# Designing a minibinder against a lipocalin-like protein

The target is a lipocalin-like domain-containing protein from Spirosomataceae.

Target sequence: MKTMVLLVGLLGTLPGLSQSLVGTWKRTGTLINYQSGKTDDVQAMMTKSMPCTANITYEFTGNGLLKTKIPADCQQMMSAMAKLYADTRYSTSGNQITVVSPDPKLSPNSTYTYSVTGNTLIMTLTYADQPKMPNPTKAKTMVLTYQRQ

Starting binder sequence: EKLSDKELEKLLEEFRREYRYLFNPYPGSKEAIKDILRTLLKLISKLIENHPDPGSTKFDKEYREELKSAYKSFKKFYKNFEKEIKEEEEEEE

Folding the sequences together gives this model.
Amino acid sequence: MKTMVLLVGLLGTLPGLSQSLVGTWKRTGTLINYQSGKTDDVQAMMTKSMPCTANITYEFTGNGLLKTKIPADCQQMMSAMAKLYADTRYSTSGNQITVVSPDPKLSPNSTYTYSVTGNTLIMTLTYADQPKMPNPTKAKTMVLTYQRQ
Amino acid sequence: EKLSDKELEKLLEEFRREYRYLFNPYPGSKEAIKDILRTLLKLISKLIENHPDPGSTKFDKEYREELKSAYKSFKKFYKNFEKEIKEEEEEEE
Repeated sequence: MKTMVLLVGLLGTLPGLSQSLVGTWKRTGTLINYQSGKTDDVQAMMTKSMPCTANITYEFTGNGLLKTKIPADCQQMMSAMAKLYADTRYSTSGNQITVVSPDPKLSPNSTYTYSVTGNTLIMTLTYADQPKMPNPTKAKTMVLTYQRQ
Repeated sequence: EKLSDKELEKLLEEFRREYRYLFNPYPGSKEAIKDILRTLLKLISKLIENHPDPGSTKFDKEYREELKSAYKSFKKFYKNFEKEIKEEEEEEE
């Protein structure tokens, strides 16, 4: 009886949302919206500067890992980094996703509002809500756009 | 001059912080990415210069060669990124 109640509670917390997020994605946009009204597309600049970065994949696993996979033609640049840092953890609550820092000395946790619409994932960081997040350029928001692979 | 094991671990911690900012999930602004790339180049150079004697279990030969390869790749990335920023500034004028 009591064990059955606990299982029902666990199954009812995030049905469908975690499953729609789970999968492999490529980042196609990183828009920085500044307090000045200026907008930068940082993803376009990275891809133009190093084309292999367009093929980096981000996998949200069902067991709470965010895996970044560096493609082979970028791996000379990244092999030392892959051995040092590969994965991070994530969790979801409602329409929010928190990417958990593996080492609090390295970075704070970050929380985004997210939505999945078909094959498009949008994650928005609002800097005013994340005072521990570095923001030297006085950005308002960062909008990450991903396409399902 | 050689760094102690503790000083090398501090360099690795700084390297891991900068690397994380570059790709996941925080790419930052264009100027922030340029500064990250410059800092990574400095950290990789320090790691290469301060590689322990051959046979050290913390930094083996293979790891040192990977750092040299990473330096070359990040330097190319930095030069390309700096060029794109300058071209964008010229178009705005």

Nothing here is measured; all structures and effects on binding are predicted.

## Trial 1

When L12R, F15Y, R20L and F23K are introduced into the starting design, predicted binding declines. The variant has no reliable placement and is discarded. In the binder's first helix, Phe15 originally rests on target Met81, and Phe23 on target Met46 and Ile56. A charged lysine probably suits that greasy surface poorly, although any of the mutations could contribute.

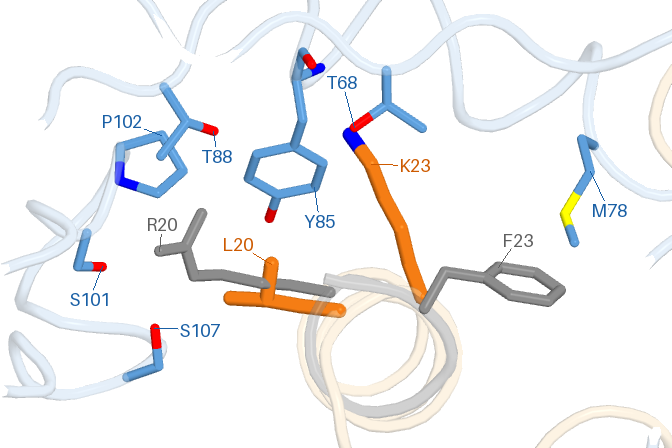
F23K and R20L near target Met78, Tyr85 and Pro102, with old side chains gray, new ones orange and target residues blue. Each close-up shows one of several predicted models, with close polar atoms joined by dashes; only those that persist from model to model count as bonds in the text.

## Trial 2

The predicted effect of R16L and Y19H on binding is strongly negative. These first-helix mutations replace an arginine lying against target Leu84 and a tyrosine against target Met78. The new contacts are uncertain, but the smaller, more polar histidine may cover methionine less well. Neither mutation is kept.

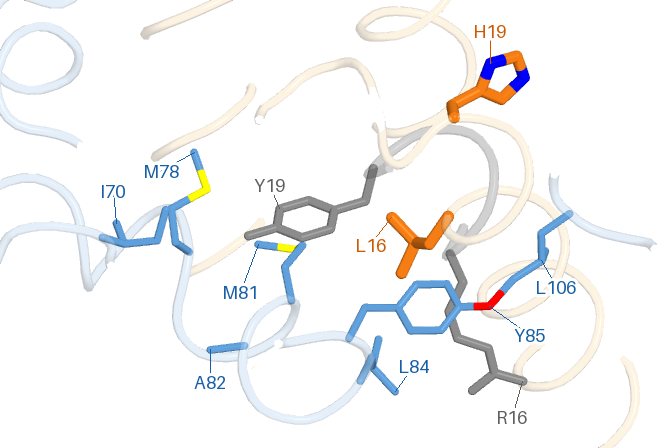
R16L and Y19H, laid onto the starting pose, near target Met78, Met81 and Leu84.

## Trial 3

Following E13I and N80D, the target is expected to be bound less well than by the starting design. Binder Glu13 has no stable contact, whereas Asn80, in the third helix, hydrogen-bonds to the backbone of target Ser49. Aspartate lacks the amide donor, a possible explanation, but no dependable pose confirms it. The pair is dropped.

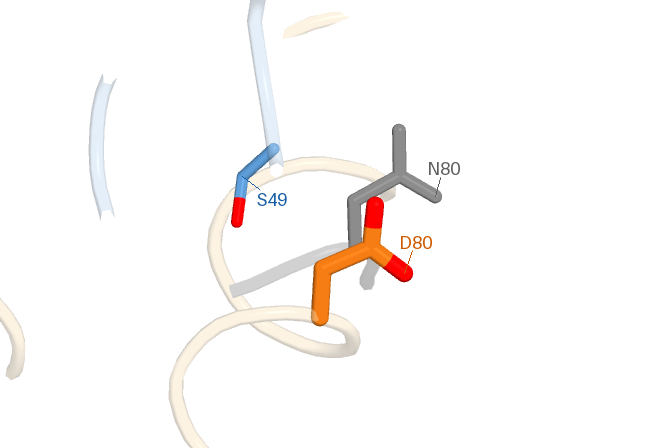
N80D beside target Ser49.

## Trial 4

The binder receives N24F and N80Q, and the predicted outcome is a decline. Both original asparagines form hydrogen bonds: Asn24, in the loop after the first helix, to target Thr68, and Asn80 to target Ser49. Phenylalanine cannot make such a bond, and glutamine may reach too far. With the complex poorly defined, the cause remains open and the starting design stays.

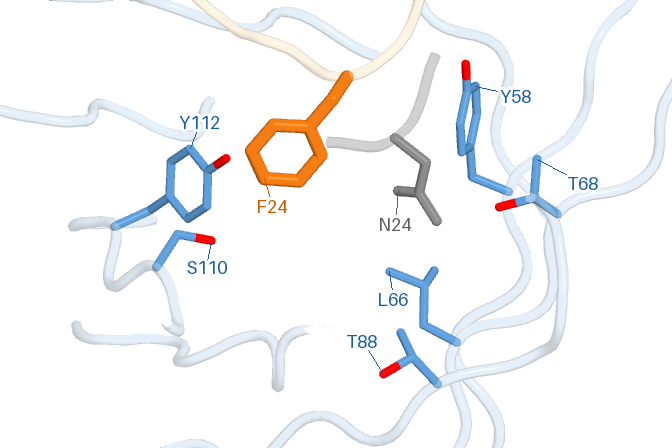
N24F among target Tyr58, Leu66 and Thr68.

## Trial 5

The modeled complex suggests that R20W and A70R leave binding about unchanged. Binder Arg20 only grazes target Pro102, whereas tryptophan lies against target Met81, Leu84, Tyr85 and Pro102 and hydrogen-bonds to Ser107. Binder Arg70 bonds to the backbone of target Gln76. However, binder Arg16 loses target Leu84, and binder Phe23 its backbone bond to target Tyr58, perhaps canceling the gains. The mutations are not adopted.

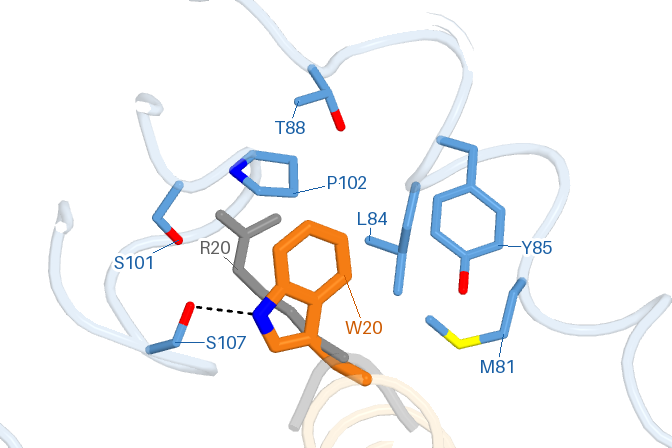
R20W among target Met81, Leu84, Tyr85, Pro102 and Ser107.

## Trial 6

With R20Y and Y63L introduced, predicted affinity rises. Binder Tyr20 fits against target Tyr85, Thr88 and Pro102, while position 63, in the third helix, shifts from target Ala80 to Met78. The binder's Phe23 also gains a backbone hydrogen bond to target Arg27. An aromatic ring plausibly suits the tyrosine and proline rings near position 20, though neither mutation is tested alone. This becomes the best design so far.

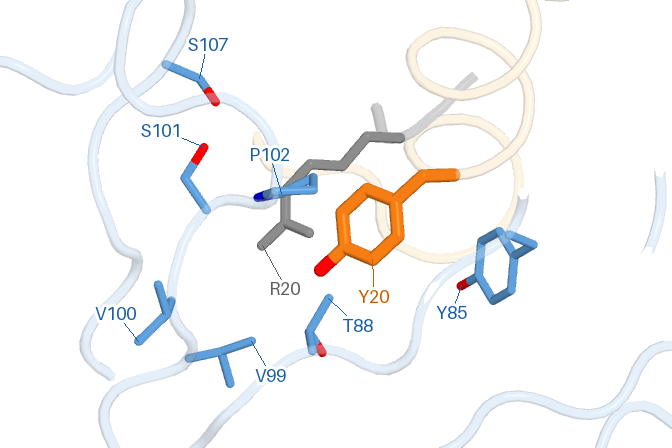
R20Y beside target Tyr85, Thr88 and Pro102.

## Trial 7

When R17M, E66R, A70H and E84K enter the best design so far, predicted binding declines sharply. R17M removes a salt bridge to target Asp103, and E84K puts a positive charge where the binder meets target Lys48. Both look electrostatically unfavorable, but the variant cannot be positioned with confidence. It is rejected.

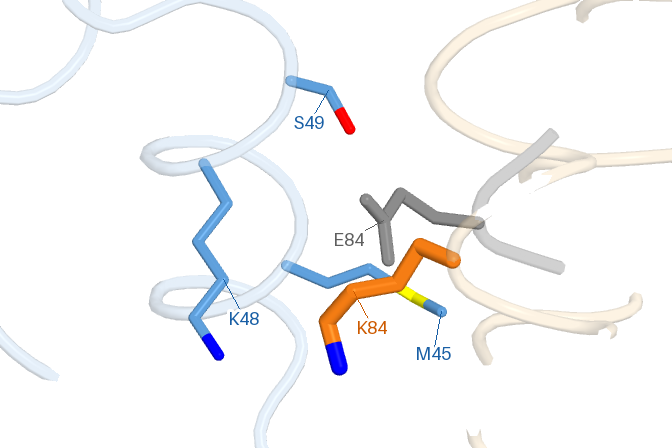
E84K near target Met45, Lys48 and Ser49.

## Trial 8

The computed effect of L12E, L22T, P25M and E66D is strongly negative. Binder Leu12 previously touches target Leu84, an unpromising neighbor for glutamate. The other positions make only glancing contacts, which do not explain so large a loss; replacing Pro25 may loosen the binder's loop. No clear pose emerges, and nothing is retained.

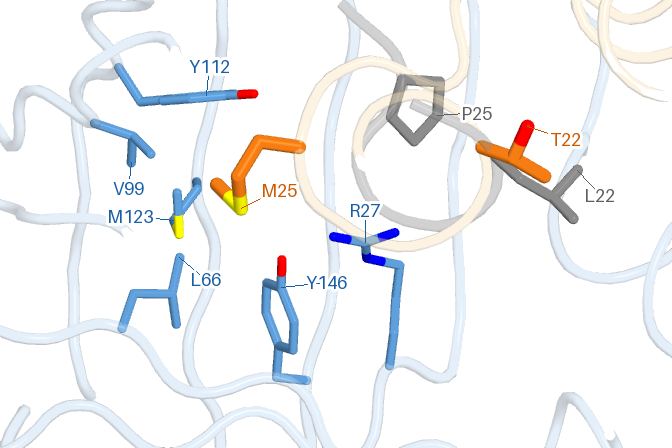
P25M and L22T, laid onto the earlier pose, near target Arg27, Leu66 and Tyr112.

## Trial 9

Following N24F, E84Y and E92Y, the target is expected to be bound about as well as by the best design so far. Binder position 24 trades a hydrogen bond to target Tyr85 for packing on target Tyr58 and Leu66. Binder Tyr84 adds contact with target Ser49, while E92Y forfeits a salt bridge to target Lys38. The set is not kept, but its tolerance of Phe24 casts suspicion on N80Q in trial 4.

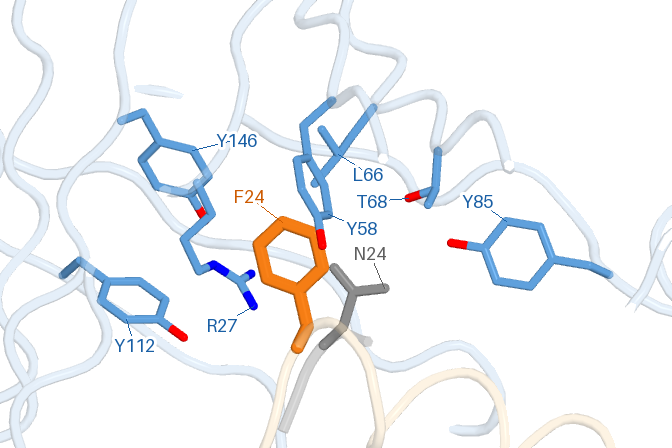
N24F near target Tyr58, Leu66 and Tyr85.

## Trial 10

The binder receives Y20L and E66F, and the predicted outcome is a steep decline. Leucine replaces the ring resting on target Tyr85, Thr88 and Pro102, while binder Glu66 had merely brushed target Met78 and Ser79. Losing the ring is a plausible cause, though the pose is unresolved and a bulky Phe66 may also interfere. Both are discarded.

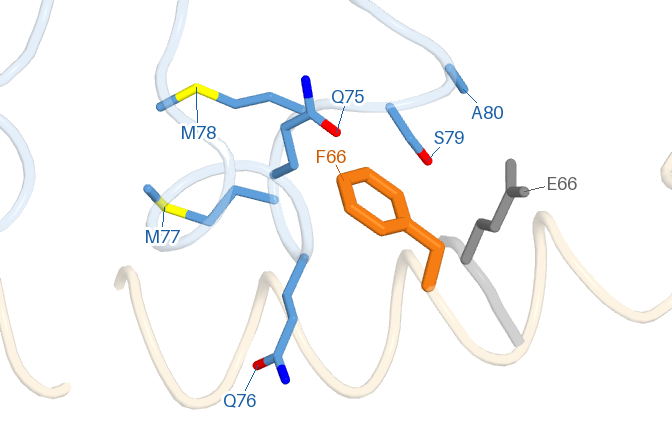
E66F near target Met78, Ser79 and Ala80.

## Trial 11

Modeling suggests that Y19F, E66P, N80M and F81M greatly loosen binding. Before mutation, binder Tyr19 contacts target Ile70, Met77 and Tyr85, and binder Asn80 and Phe81 both engage target Ser49. Methionine cannot reproduce the asparagine's hydrogen bond, and proline may distort the third helix. The variant finds no convincing orientation and is set aside.

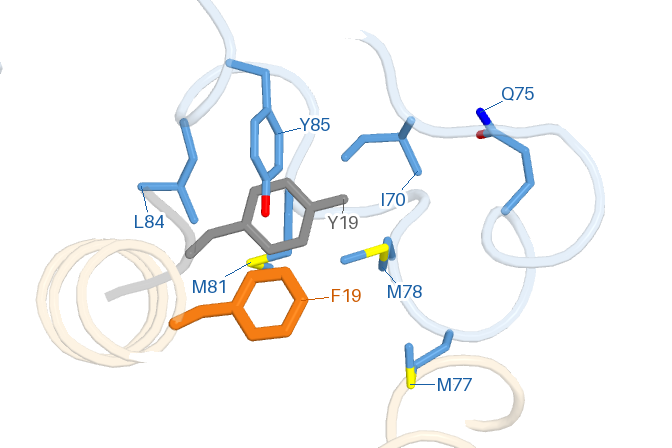
Y19F among target Ile70, Met77, Met81 and Tyr85.

## Trial 12

With F15H, Y19F, F77L and E88N introduced, predicted affinity falls. Binder position 15 loses target Met77 and Met81, although Phe19 touches both. The binder's Leu77 keeps target Met46, Ser49 and Met50 but misses Thr53, and its Asn80 separates from target Ser49. These losses apparently outweigh removing the acidic Glu88 from beside target Asp40. None carries forward.

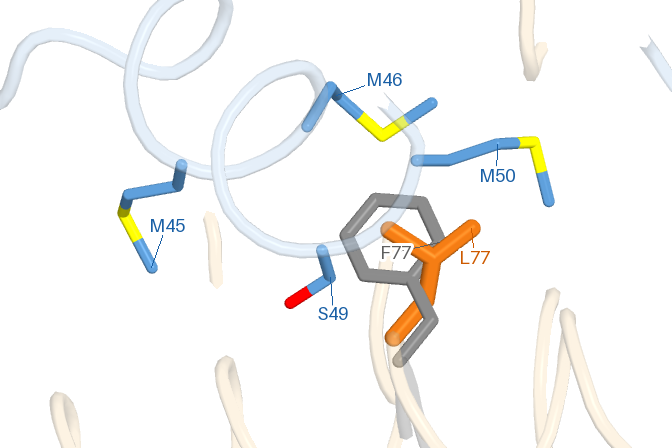
F77L near target Met46, Ser49 and Met50, with the old binder laid onto the new pose.

## Trial 13

When R16L, P27I, K30N and L63Y are introduced, predicted binding improves. Binder Leu16 preserves packing on target Leu84 and Tyr85, pointing to Y19H as the likelier problem in trial 2. In the loop, binder Ile27 reaches target Pro134 and Pro136, and the backbone of binder Gly28 bonds to target Thr137. The restored Tyr63 meets target Met81. Asn30, in the binder's second helix, still touches target Asp40 and Met45 but gives up the salt bridge. Closer loop contact may compensate, and all four mutations join the best design so far.

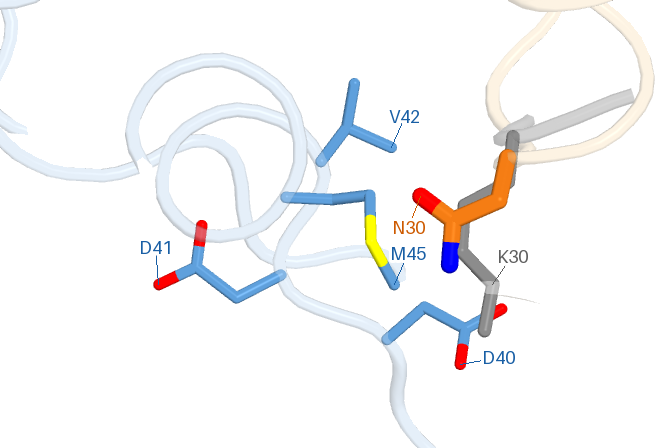
K30N beside target Asp40 and Met45.

## Trial 14

The predicted effect of L16F and F77L is strongly negative. Binder Phe77 spans target Met46, Ser49, Met50, Thr53 and Met77, and leucine offers less surface. This echoes trial 12, although phenylalanine at binder position 16 might also crowd target Leu84 and Tyr85. The new arrangement is indeterminate, and the pair is rejected.

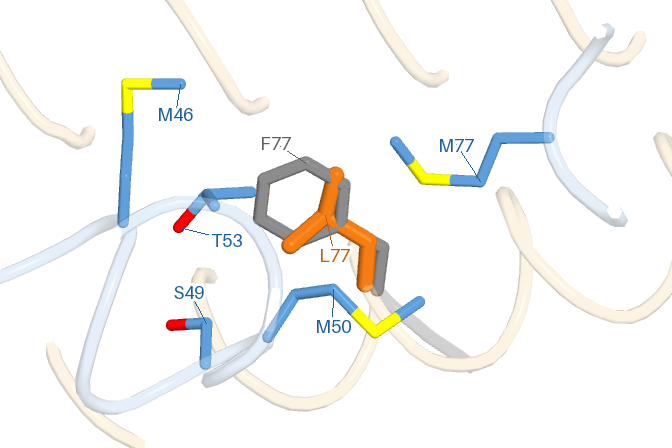
F77L, laid onto the earlier pose, among target Met46, Met50, Thr53 and Met77.

## Trial 15

Following I27M, S73I and N80S, the target is expected to be bound far less well than by the best design so far. Binder Met27 leaves the target's prolines, and Ile73 touches target Gln76 instead of Met77. Binder Ser80 still meets target Ser49 but lacks the hydrogen bond, perhaps being too short. The salt bridge between binder Arg17 and target Asp103 also disappears. These mutations are dropped.

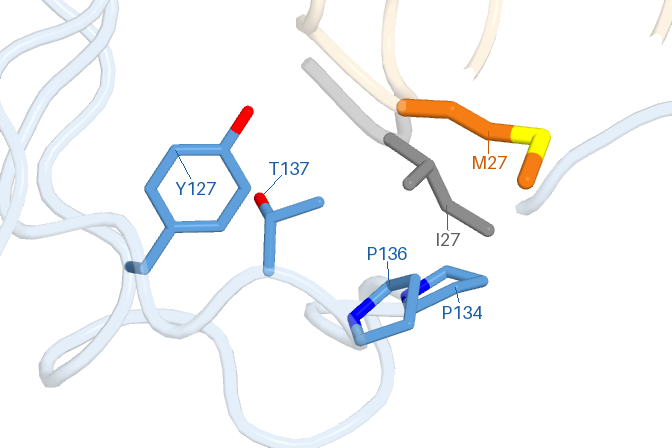
I27M near target Tyr127, Pro134, Pro136 and Thr137.

## Trial 16

The third helix receives S69N, F81Y and E84N, and the predicted outcome is an improvement. Binder Tyr81 preserves packing on target Met45, Met46 and Ser49, though its backbone bond to Ser49 is lost. Binder Asn84 hydrogen-bonds to that serine, and Ile85 gains target Met45. Position 69 still only skims target Gln76, so the benefit probably arises near the serine. All three enter the best design so far.

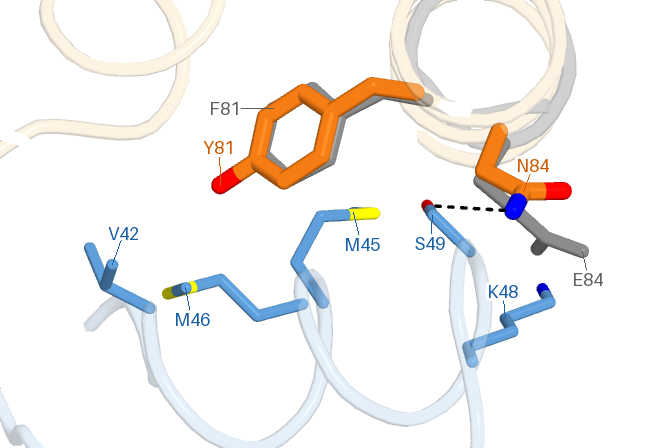
F81Y and E84N beside target Met45, Met46, Lys48 and Ser49.

## Trial 17

The modeled complex suggests that F15L, F23M, Y26I and I27A tighten binding. Binder Leu15 keeps target Met81, Met23 keeps target Ile56, and Ile26 keeps target Met133. The backbone bonds to target Arg27 and Tyr127 survive, but positions 23, 26 and 27 all shed packing. Elsewhere, binder Tyr19 gains target Ala82, and binder Tyr63 bonds to the backbone of target Ala80. Smaller side chains may let the helices settle better, though the contacts do not clearly explain the gain. The mutations are kept.

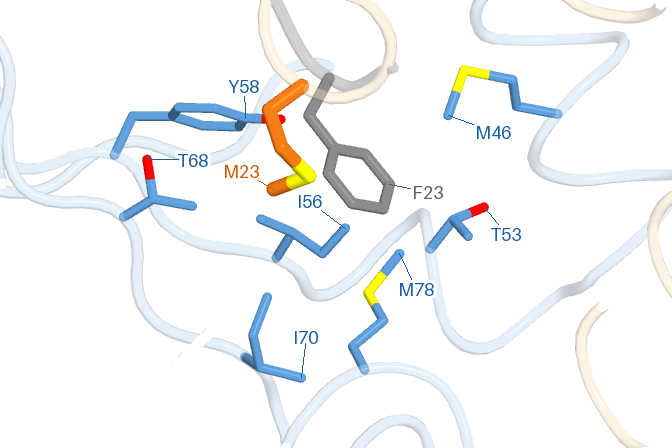
F23M near target Met46, Ile56, Ile70 and Met78.

## What the predictions favor

The design from trial 17 is the overall best, with a confidently modeled interface and far better predicted binding than the start.

Final binder sequence: EKLSDKELEKLLEELLREYYYLMNPIAGSNEAIKDILRTLLKLISKLIENHPDPGSTKFDKEYREELKNAYKSFKKFYKNYEKNIKEEEEEEE

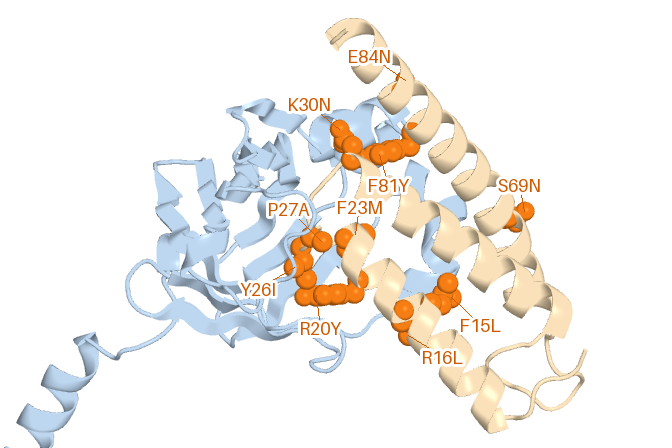
The final complex, with the target pale blue, the binder pale orange and side chains that differ from the start as orange spheres.

The predictions favor hydrophobic coverage of the target's methionine-rich helices. Binder Leu15, Leu16, Tyr19, Tyr63 and Phe74 cover the target stretch from Met77 to Tyr85, while binder Phe77 and Tyr81 cover the stretch from Met45 to Thr53. Binder position 20 appears to want an aromatic ring against target Tyr85 and Pro102, whereas 23 and 26 accept nonaromatic hydrophobic residues.

The favored polar contacts join binder Arg17 to target Asp103, binder Asn80 and Asn84 to target Ser49, and the backbone of binder positions 23 and 26 to target Arg27 and Tyr127.

Changes to avoid include histidine at binder positions 15 or 19, leucine at 20 or 77, and lysine at 23 or 84. Every variant replacing binder Asn80, or Glu66, which ultimately pairs with target Lys83, also has weaker predicted binding. Because mutations always come in groups, these preferences remain inferences.